The nanobody covers a patch of a TonB C-terminal domain-containing protein from Holophagaceae that combines exposed strands with the nearby helices and loops. The surface offers aromatic and other greasy side chains, accessible backbone groups, and arginines near the end of the chain.

Target sequence: MVGGTGKVMDFDFSQIKVKYQPPAPPYPPLAKIAKIQGTVVVEIVVGPDGVPTSAVAKEGPPQLRPTAEAYAMHWRFEPALVNGTPQYARFKLTMPFRLR

Starting nanobody: EVQLVESGGGLVQAGDSLRLSCTASGRSISRSVVAWFRQAPGKEREFVSVINLKSGKTDYADSVRGRFSISADSAKNTVYLQMNSLKPEDTAVYYCAVNWLFGDMVYQEEEDYQHWGQGTQVTVSS

Backbone model:
Amino acid sequence: MVGGTGKVMDFDFSQIKVKYQPPAPPYPPLAKIAKIQGTVVVEIVVGPDGVPTSAVAKEGPPQLRPTAEAYAMHWRFEPALVNGTPQYARFKLTMPFRLR
Amino acid sequence: EVQLVESGGGLVQAGDSLRLSCTASGRSISRSVVAWFRQAPGKEREFVSVINLKSGKTDYADSVRGRFSISADSAKNTVYLQMNSLKPEDTAVYYCAVNWLFGDMVYQEEEDYQHWGQGTQVTVSS
């Protein structure tokens, strides 16, 4: 089901219902060795079916970004609705990467 | 749409206690990480305390450990900060902040949080 006449609508993550968040990926080995920590902010676009179509890191350590982007693509969401119609939705995920 | 509202701040004397509340509306905090930060005049905002509502894990800044206690009432969508033995150096605007992502960890950095309240003033006179 396609909504919004092809427009990508902007949402805040608080307006988004998560259907499935996969288990956290392993810490990237090279980043772990180098003790690189930080929060990666990933901009995600999710289709009207709740499936991510893109994930691009906008903030955060470069060494953590590929892992965060790949992880985001495995998330699943409930469709974002505007007037009851599912839309392409753009929003940000905030992903802390901290070593214990 | 989502709002965090702090309350319970005020003017007290050194040695007094206060209990701050952070109530979320628009989304349940039951599986989220909620933290308190504070900012004194002319200083950087600093971490105070954190609770992971899913795991129950908590942590505290060294300056407040033993004096402050964080807790939650998920049914009221509220996190509390009990502040005992208050000192003039605790004077600050206190902010609550939330990360909605699932996990068992707690986080101490401002960048780890997505939404912030407006703050509540706590003033401790000597």
């Amino acid at each position: 089901m396609v909504g919004g006449t092809g427009k990508v609508m902007d949402f805040d993550f608080s307006q988004i219902k998560v259907k499935y968040q996969p288990p956290a990926p392993p810490y990237p080995p090279l980043a772990k060795i180098a003790k690189i920590q930080g929060t990666v902010v990933v901009e995600i676009v999710v289709g009207p079916d709740g499936v991510p179509t893109s994930a691009v890191a906008k903030e955060g350590p470069p060494q953590l970004r590929p892992t965060a982007e790949a992880y985001a693509m495995h998330w699943r969401f409930e469709p974002a609705l505007v007037n009851g119609t599912p839309q392409y939705a753009r929003f940000k995920l905030t992903m802390p990467f901290r070593l214990r | 749409e989502v709002q965090l509202v702090e309350s319970g701040g005020g003017l007290v004397q050194a040695g007094d206690s206060l209990r701050l509340s952070c109530t979320a509306s628009g989304r349940s905090i039951s599986r989220s990480v909620v933290a308190w930060f504070r900012q004194a005049p002319g200083k950087e905002r600093e971490f105070v305390s954190v609770i992971n509502l899913k795991s129950g894990k908590t942590d505290y800044a060294d300056s407040v450990r033993g004096r402050f206690s964080i807790s939650a009432d998920s049914a009221k969508n509220t996190v509390y900060l009990q502040m005992n033995s208050l000192k003039p150096e605790d004077t600050a605007v206190y902010y609550c902040a939330v990360n909605w992502l699932f996990g068992d960890m707690v986080y101490q950095e401002e960048e780890d949080y997505q939404h912030w309240g407006q703050g509540t003033q706590v003033t401790v006179s000597s």

Numbering runs sequentially along each chain, with no antibody scheme. All structures and outcomes here are computed predictions, and none has been measured in an assay.

At the start, CDR3 makes most of the contact. Its W100 and L101 lie against target F13, its M105 lies against target R98 and R100, and its E111 and D112 form salt bridges with target R98. In CDR1, R27 hydrogen bonds to the backbone of target F13 and I16. Each step is compared with the working design, the best one so far, beginning with this sequence.

The first step combines W to F at position 100, G to W at position 103 and M to G at position 105, and is predicted to destabilize the complex severely. Binder W100 and M105 had the contacts just described, while G103 had no steady partner. The variant cannot be placed reliably on the target, so there are no new contacts to read, and no single replacement can be blamed.

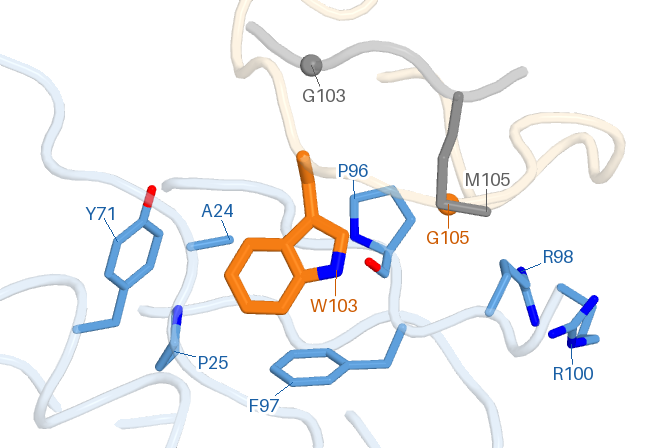
G to W at position 103 and M to G at position 105 near target P96, F97, R98 and R100, with old side chains gray, new ones orange and target residues blue. These views use one predicted model apiece and draw its polar contacts as dashes; the discussion ignores those that don't recur across predictions.

Taken alone, G to W at position 103 is predicted to destabilize the complex. The new ring does find a site, against target A24, P25, Y71, M95, P96 and F97, and the residue hydrogen bonds to the P96 backbone. However, binder M105 loses target R98 and R100, and binder Y107 loses R98. Binder V106 picks up those arginines and N99 bonds to the target T94 backbone, but the rearrangement apparently costs more than it returns. The starting sequence stays.

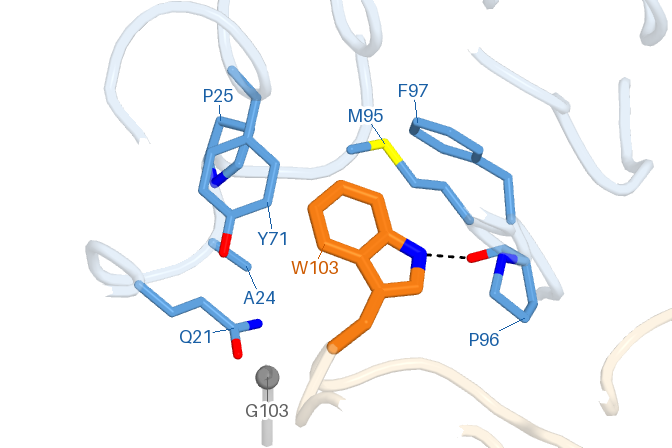
G to W at position 103 beside target A24, P25, Y71, M95, P96 and F97, with the old binder laid onto the new pose.

Next come N to G at position 99, G to W at position 103 and E to A at position 110. Together they are predicted to stabilize the complex, and all three enter the working design. Binder N99 only grazed target T94 and P96, and neither G99 nor either residue at 110 has a steady contact. The pose shifts, with W103 now against target A24, P25, Y27, P96 and F97. Binder E1 and V2 gain contacts with target S14, and W100 reaches target V18, while R27 gives up its backbone hydrogen bonds and L101 leaves target W75.

Since the tryptophan alone was unfavorable, one or both companion replacements must matter. Glycine at 99 may let the loop bend to seat the ring among the prolines and aromatics, but its effect is not separated from that of A110.

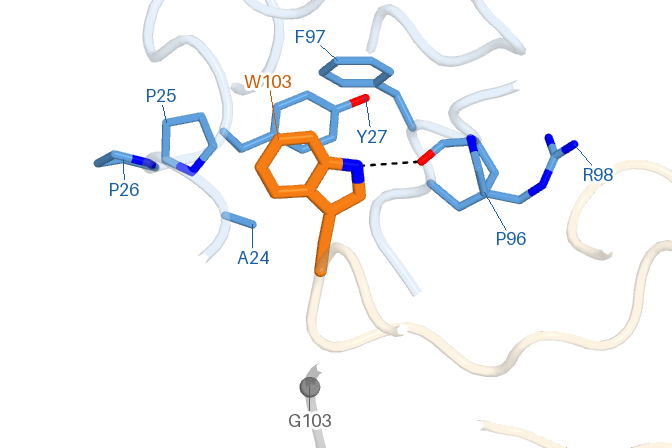
G to W at position 103 among target A24, P25, Y27, P96 and F97, with the old binder laid onto the new pose.

On this background, M to G at position 105 is predicted to destabilize the complex. The methionine lies across target P96 and R98, whereas glycine only brushes R98 and R100, and binder E111 also stops packing against R98. Arginine has a long hydrocarbon stem, and covering it is probably part of the methionine's job. M105 is retained.

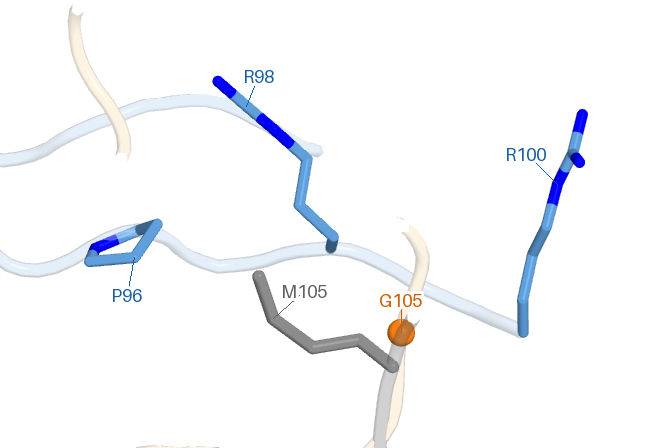
M to G at position 105, with target P96, R98 and R100.

A large predicted destabilization follows from D to F at position 104. The aspartate makes only glancing contact with target R100, yet with phenylalanine no dependable binding geometry emerges. So light a contact does not explain the size of the loss. An acid near an arginine may help electrostatically, or it may support the shape of the loop.

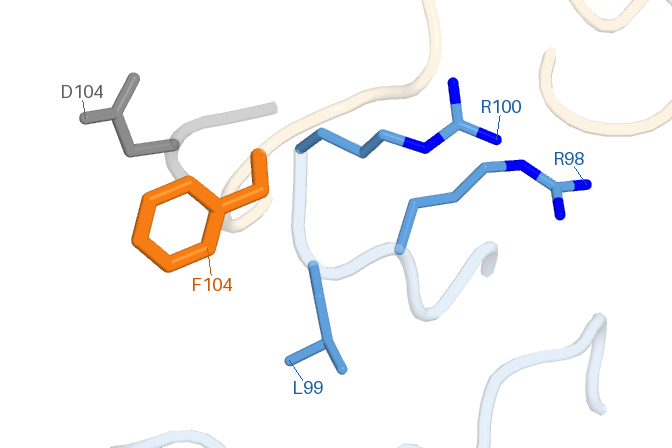
D to F at position 104 near target R98, L99 and R100, with the variant laid onto the earlier design's pose.

Combining L to Y at position 101, F to N at position 102 and M to F at position 105 is predicted to destabilize the complex strongly. In the working design, the L101 backbone hydrogen bonds to target Q21, F102 sits against target Y71, W75, M95 and P96, and M105 covers target P96 and R98. The variant's placement is uncertain. A small polar asparagine seems a poor match for the greasy site around F102, though either of the other replacements could contribute.

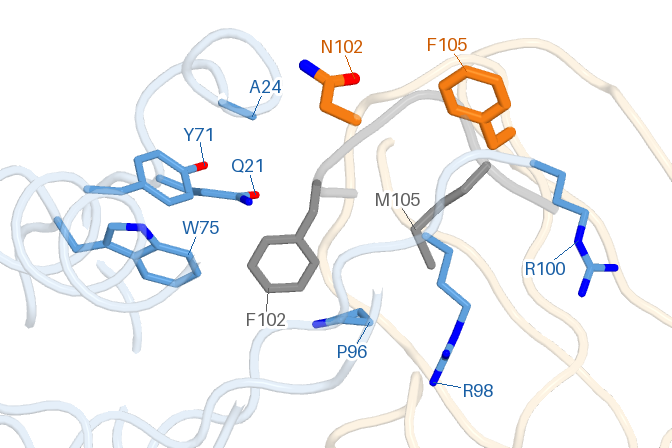
F to N at position 102 and M to F at position 105 near target Y71, W75, P96 and R98, with the variant laid onto the earlier design's pose.

With Q to F at position 114, the prediction is again a much less stable complex. The glutamine rests against target F13 and hydrogen bonds to the backbone of target T94, while the variant has no well-defined pose. A phenyl ring might look attractive beside F13, but it cannot replace an amide's hydrogen bond and may be too bulky here.

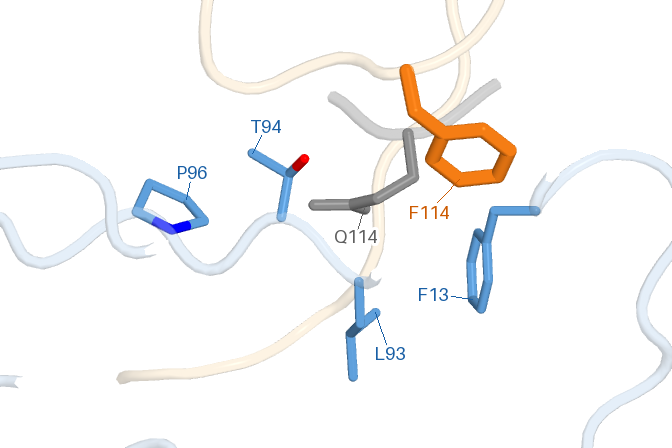
Q to F at position 114, with target F13, L93, T94 and P96.

The next step makes F to G at position 102, E to T at position 109 and H to S at position 115, and is predicted to destabilize the complex greatly. It removes the ring from the site formed by target Y71, W75, M95 and P96, the glutamate lying against target R98, and the histidine that touches target F13 and bonds to S14. No trustworthy pose remains. Emptying the hydrophobic site is a plausible cause, but the three losses cannot be separated.

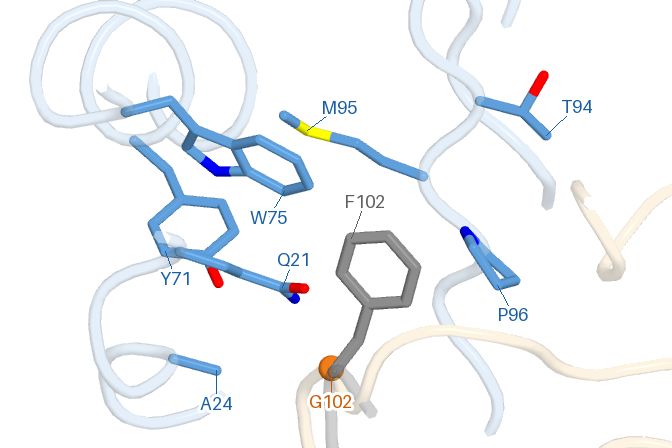
F to G at position 102, with target Y71, W75, M95 and P96.

Changing M to Q at position 105 is predicted to destabilize the complex sharply. The methionine's packing on target P96 and R98 gives way to an interface that cannot be modelled with confidence. Glutamine is about as long as methionine, which suggests that reach is not enough and the side chain also needs to be nonpolar.

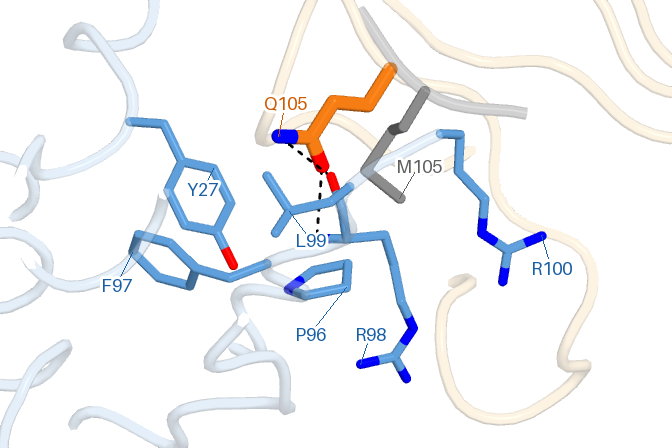
M to Q at position 105, with target P96, F97, R98 and R100.

In CDR1, G to F at position 26 is predicted to destabilize the complex. The glycine scarcely reaches target K17, and the phenylalanine settles against target S14. Binder Q114 gains contacts with target K92 and T94, but E1 and H115 lose their interactions with S14, and V106 stops packing on target R100. The ring seems to displace useful partners from a small polar residue, so G26 stays.

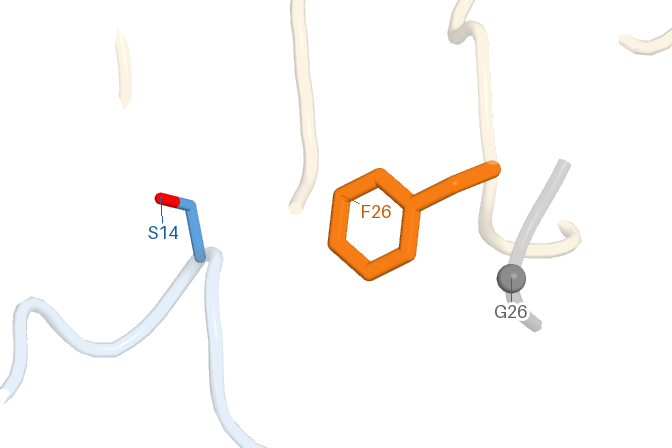
G to F at position 26, beside target S14.

For L to I at position 101, M to V at position 105 and D to N at position 112, the predicted result is a heavy destabilization. Beforehand, L101 bonds through its backbone to target Q21, M105 and D112 both lie against target P96 and R98, and D112 forms a salt bridge with R98. Afterwards the binder has no convincing position. These replacements look conservative, but they remove a charge and put beta-branched residues into the loop, and any of them could be responsible.

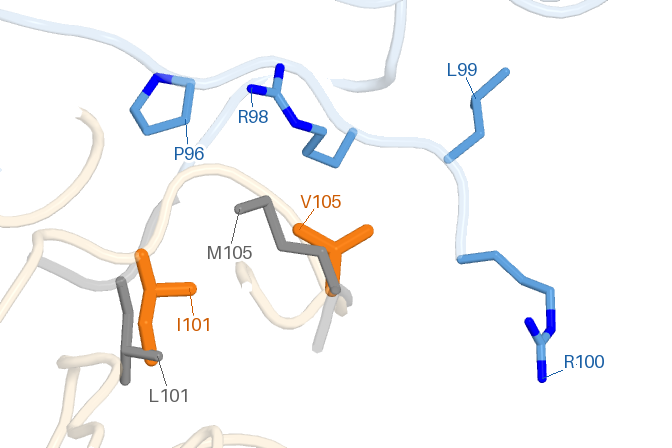
M to V at position 105 and L to I at position 101, with target P96, R98 and R100.

The replacement M to L at position 105 is predicted to destabilize the complex. Leucine keeps the contact with target R98 but misses P96. Binder V106 and E111 lose their packing on target R100 and R98 respectively, and binder K57 ends up near the like charge of R100. Read alongside glycine and glutamine, this suggests the site suits a side chain that is long, unbranched and nonpolar. Methionine remains.

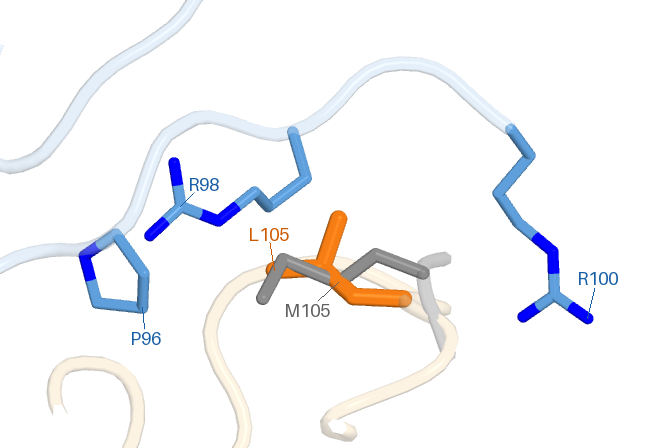
M to L at position 105, with target P96, R98 and R100.

One residue along, V to Q at position 106 is predicted to stabilize the complex and is carried forward. Both residues lie against target R100 and share a backbone-to-backbone hydrogen bond with it, so the contacts do not explain the gain. A polar side chain may simply be more comfortable beside a charged chain end.

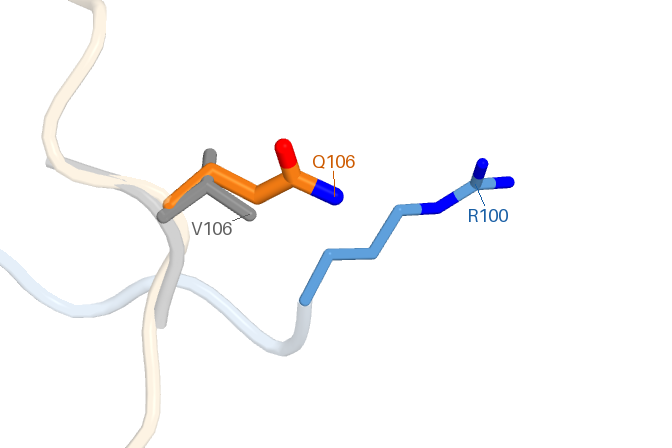
V to Q at position 106, next to target R100.

Making Q to L at position 106, E to S at position 111 and D to S at position 112 is predicted to destabilize the complex markedly. Q106 was paired with target R100, E111 hydrogen bonded to target T39, and both acids formed salt bridges with target R98. The prediction now fails to settle on a pose. Short, neutral serines cannot supply that charge pairing, which is a likely cause, although the leucine is not tested separately.

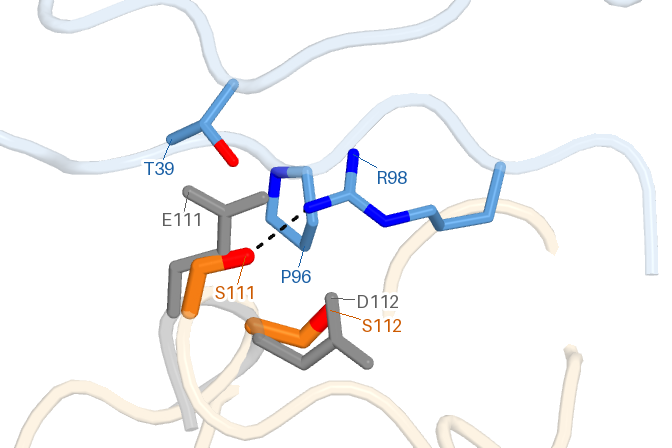
E to S at position 111 and D to S at position 112, with target T39, P96 and R98.

By itself, W to F at position 100 is predicted to stabilize the complex, and it joins the working design. Tryptophan lies against target V18, Q21 and W75. Phenylalanine keeps these and adds target F13, while binder E1 loses a contact with target Q15. The smaller ring probably fits this recess better. The same replacement was part of the unfavorable first step, which shows how little a combined result says about one member, especially on a different background.

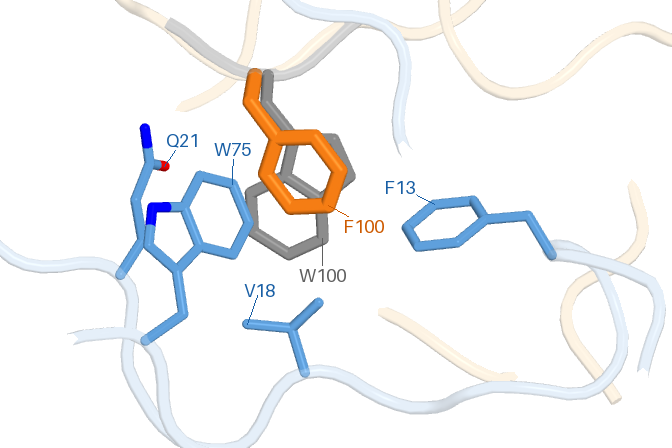
W to F at position 100, among target F13, V18, Q21 and W75.

Then L to D at position 101 is predicted to destabilize the complex, and leucine is kept. Both residues make the same backbone hydrogen bond to target Q21, so the contacts offer no explanation. A charge between the two phenylalanines may be awkward to accommodate, or may alter the loop's conformation.

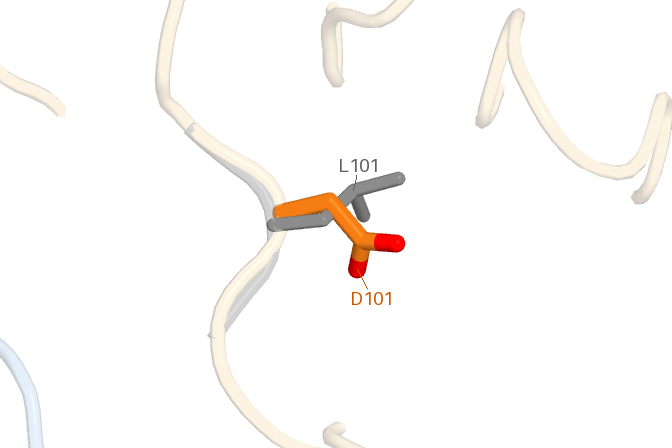
L to D at position 101, with no target residue close enough to be drawn.

The best design overall carries N to G at position 99, W to F at position 100, G to W at position 103, V to Q at position 106 and E to A at position 110. Its interface is modelled with confidence, and the complex is predicted to be far more stable than the starting one.

Final nanobody: EVQLVESGGGLVQAGDSLRLSCTASGRSISRSVVAWFRQAPGKEREFVSVINLKSGKTDYADSVRGRFSISADSAKNTVYLQMNSLKPEDTAVYYCAVGFLFWDMQYQEAEDYQHWGQGTQVTVSS

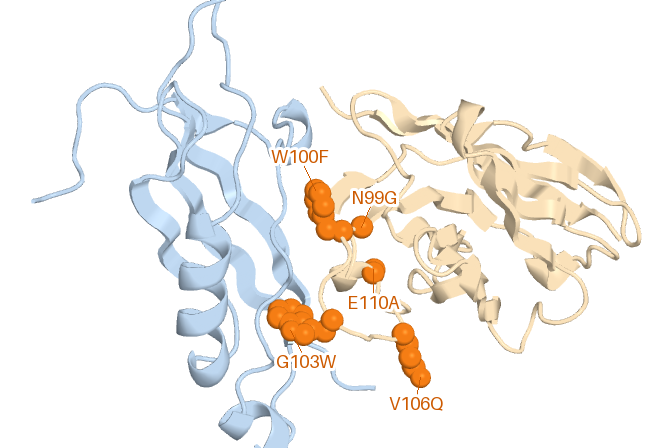
The whole final complex, with the target pale blue, the binder pale orange and side chains that differ from the start as orange spheres.

Against this target, the predictions favor a CDR3 with an aromatic run followed by an acidic stretch. Binder F100 fits among target F13, V18, Q21 and W75, and F102 covers target Y71, W75, M95 and P96. W103 lies against target A24, P25, Y27, P96 and F97, but is favored only in the loop that also carries G99 and A110. Position 101 does better with leucine than aspartate, and 105 does best with methionine across target P96 and R98.

Around the target's arginines, the favored design keeps E111 and D112 paired with R98, and D104, which in the final model forms a salt bridge with R100. It also has polar glutamine at 106, and another at 114 to bond with the target T94 backbone. The predictions argue against phenylalanine at 26, 104 or 114 and against a shortened, branched or polar side chain at 105. With less certainty, because those replacements came in groups, they also discourage removing the ring at 102 or the acids facing R98.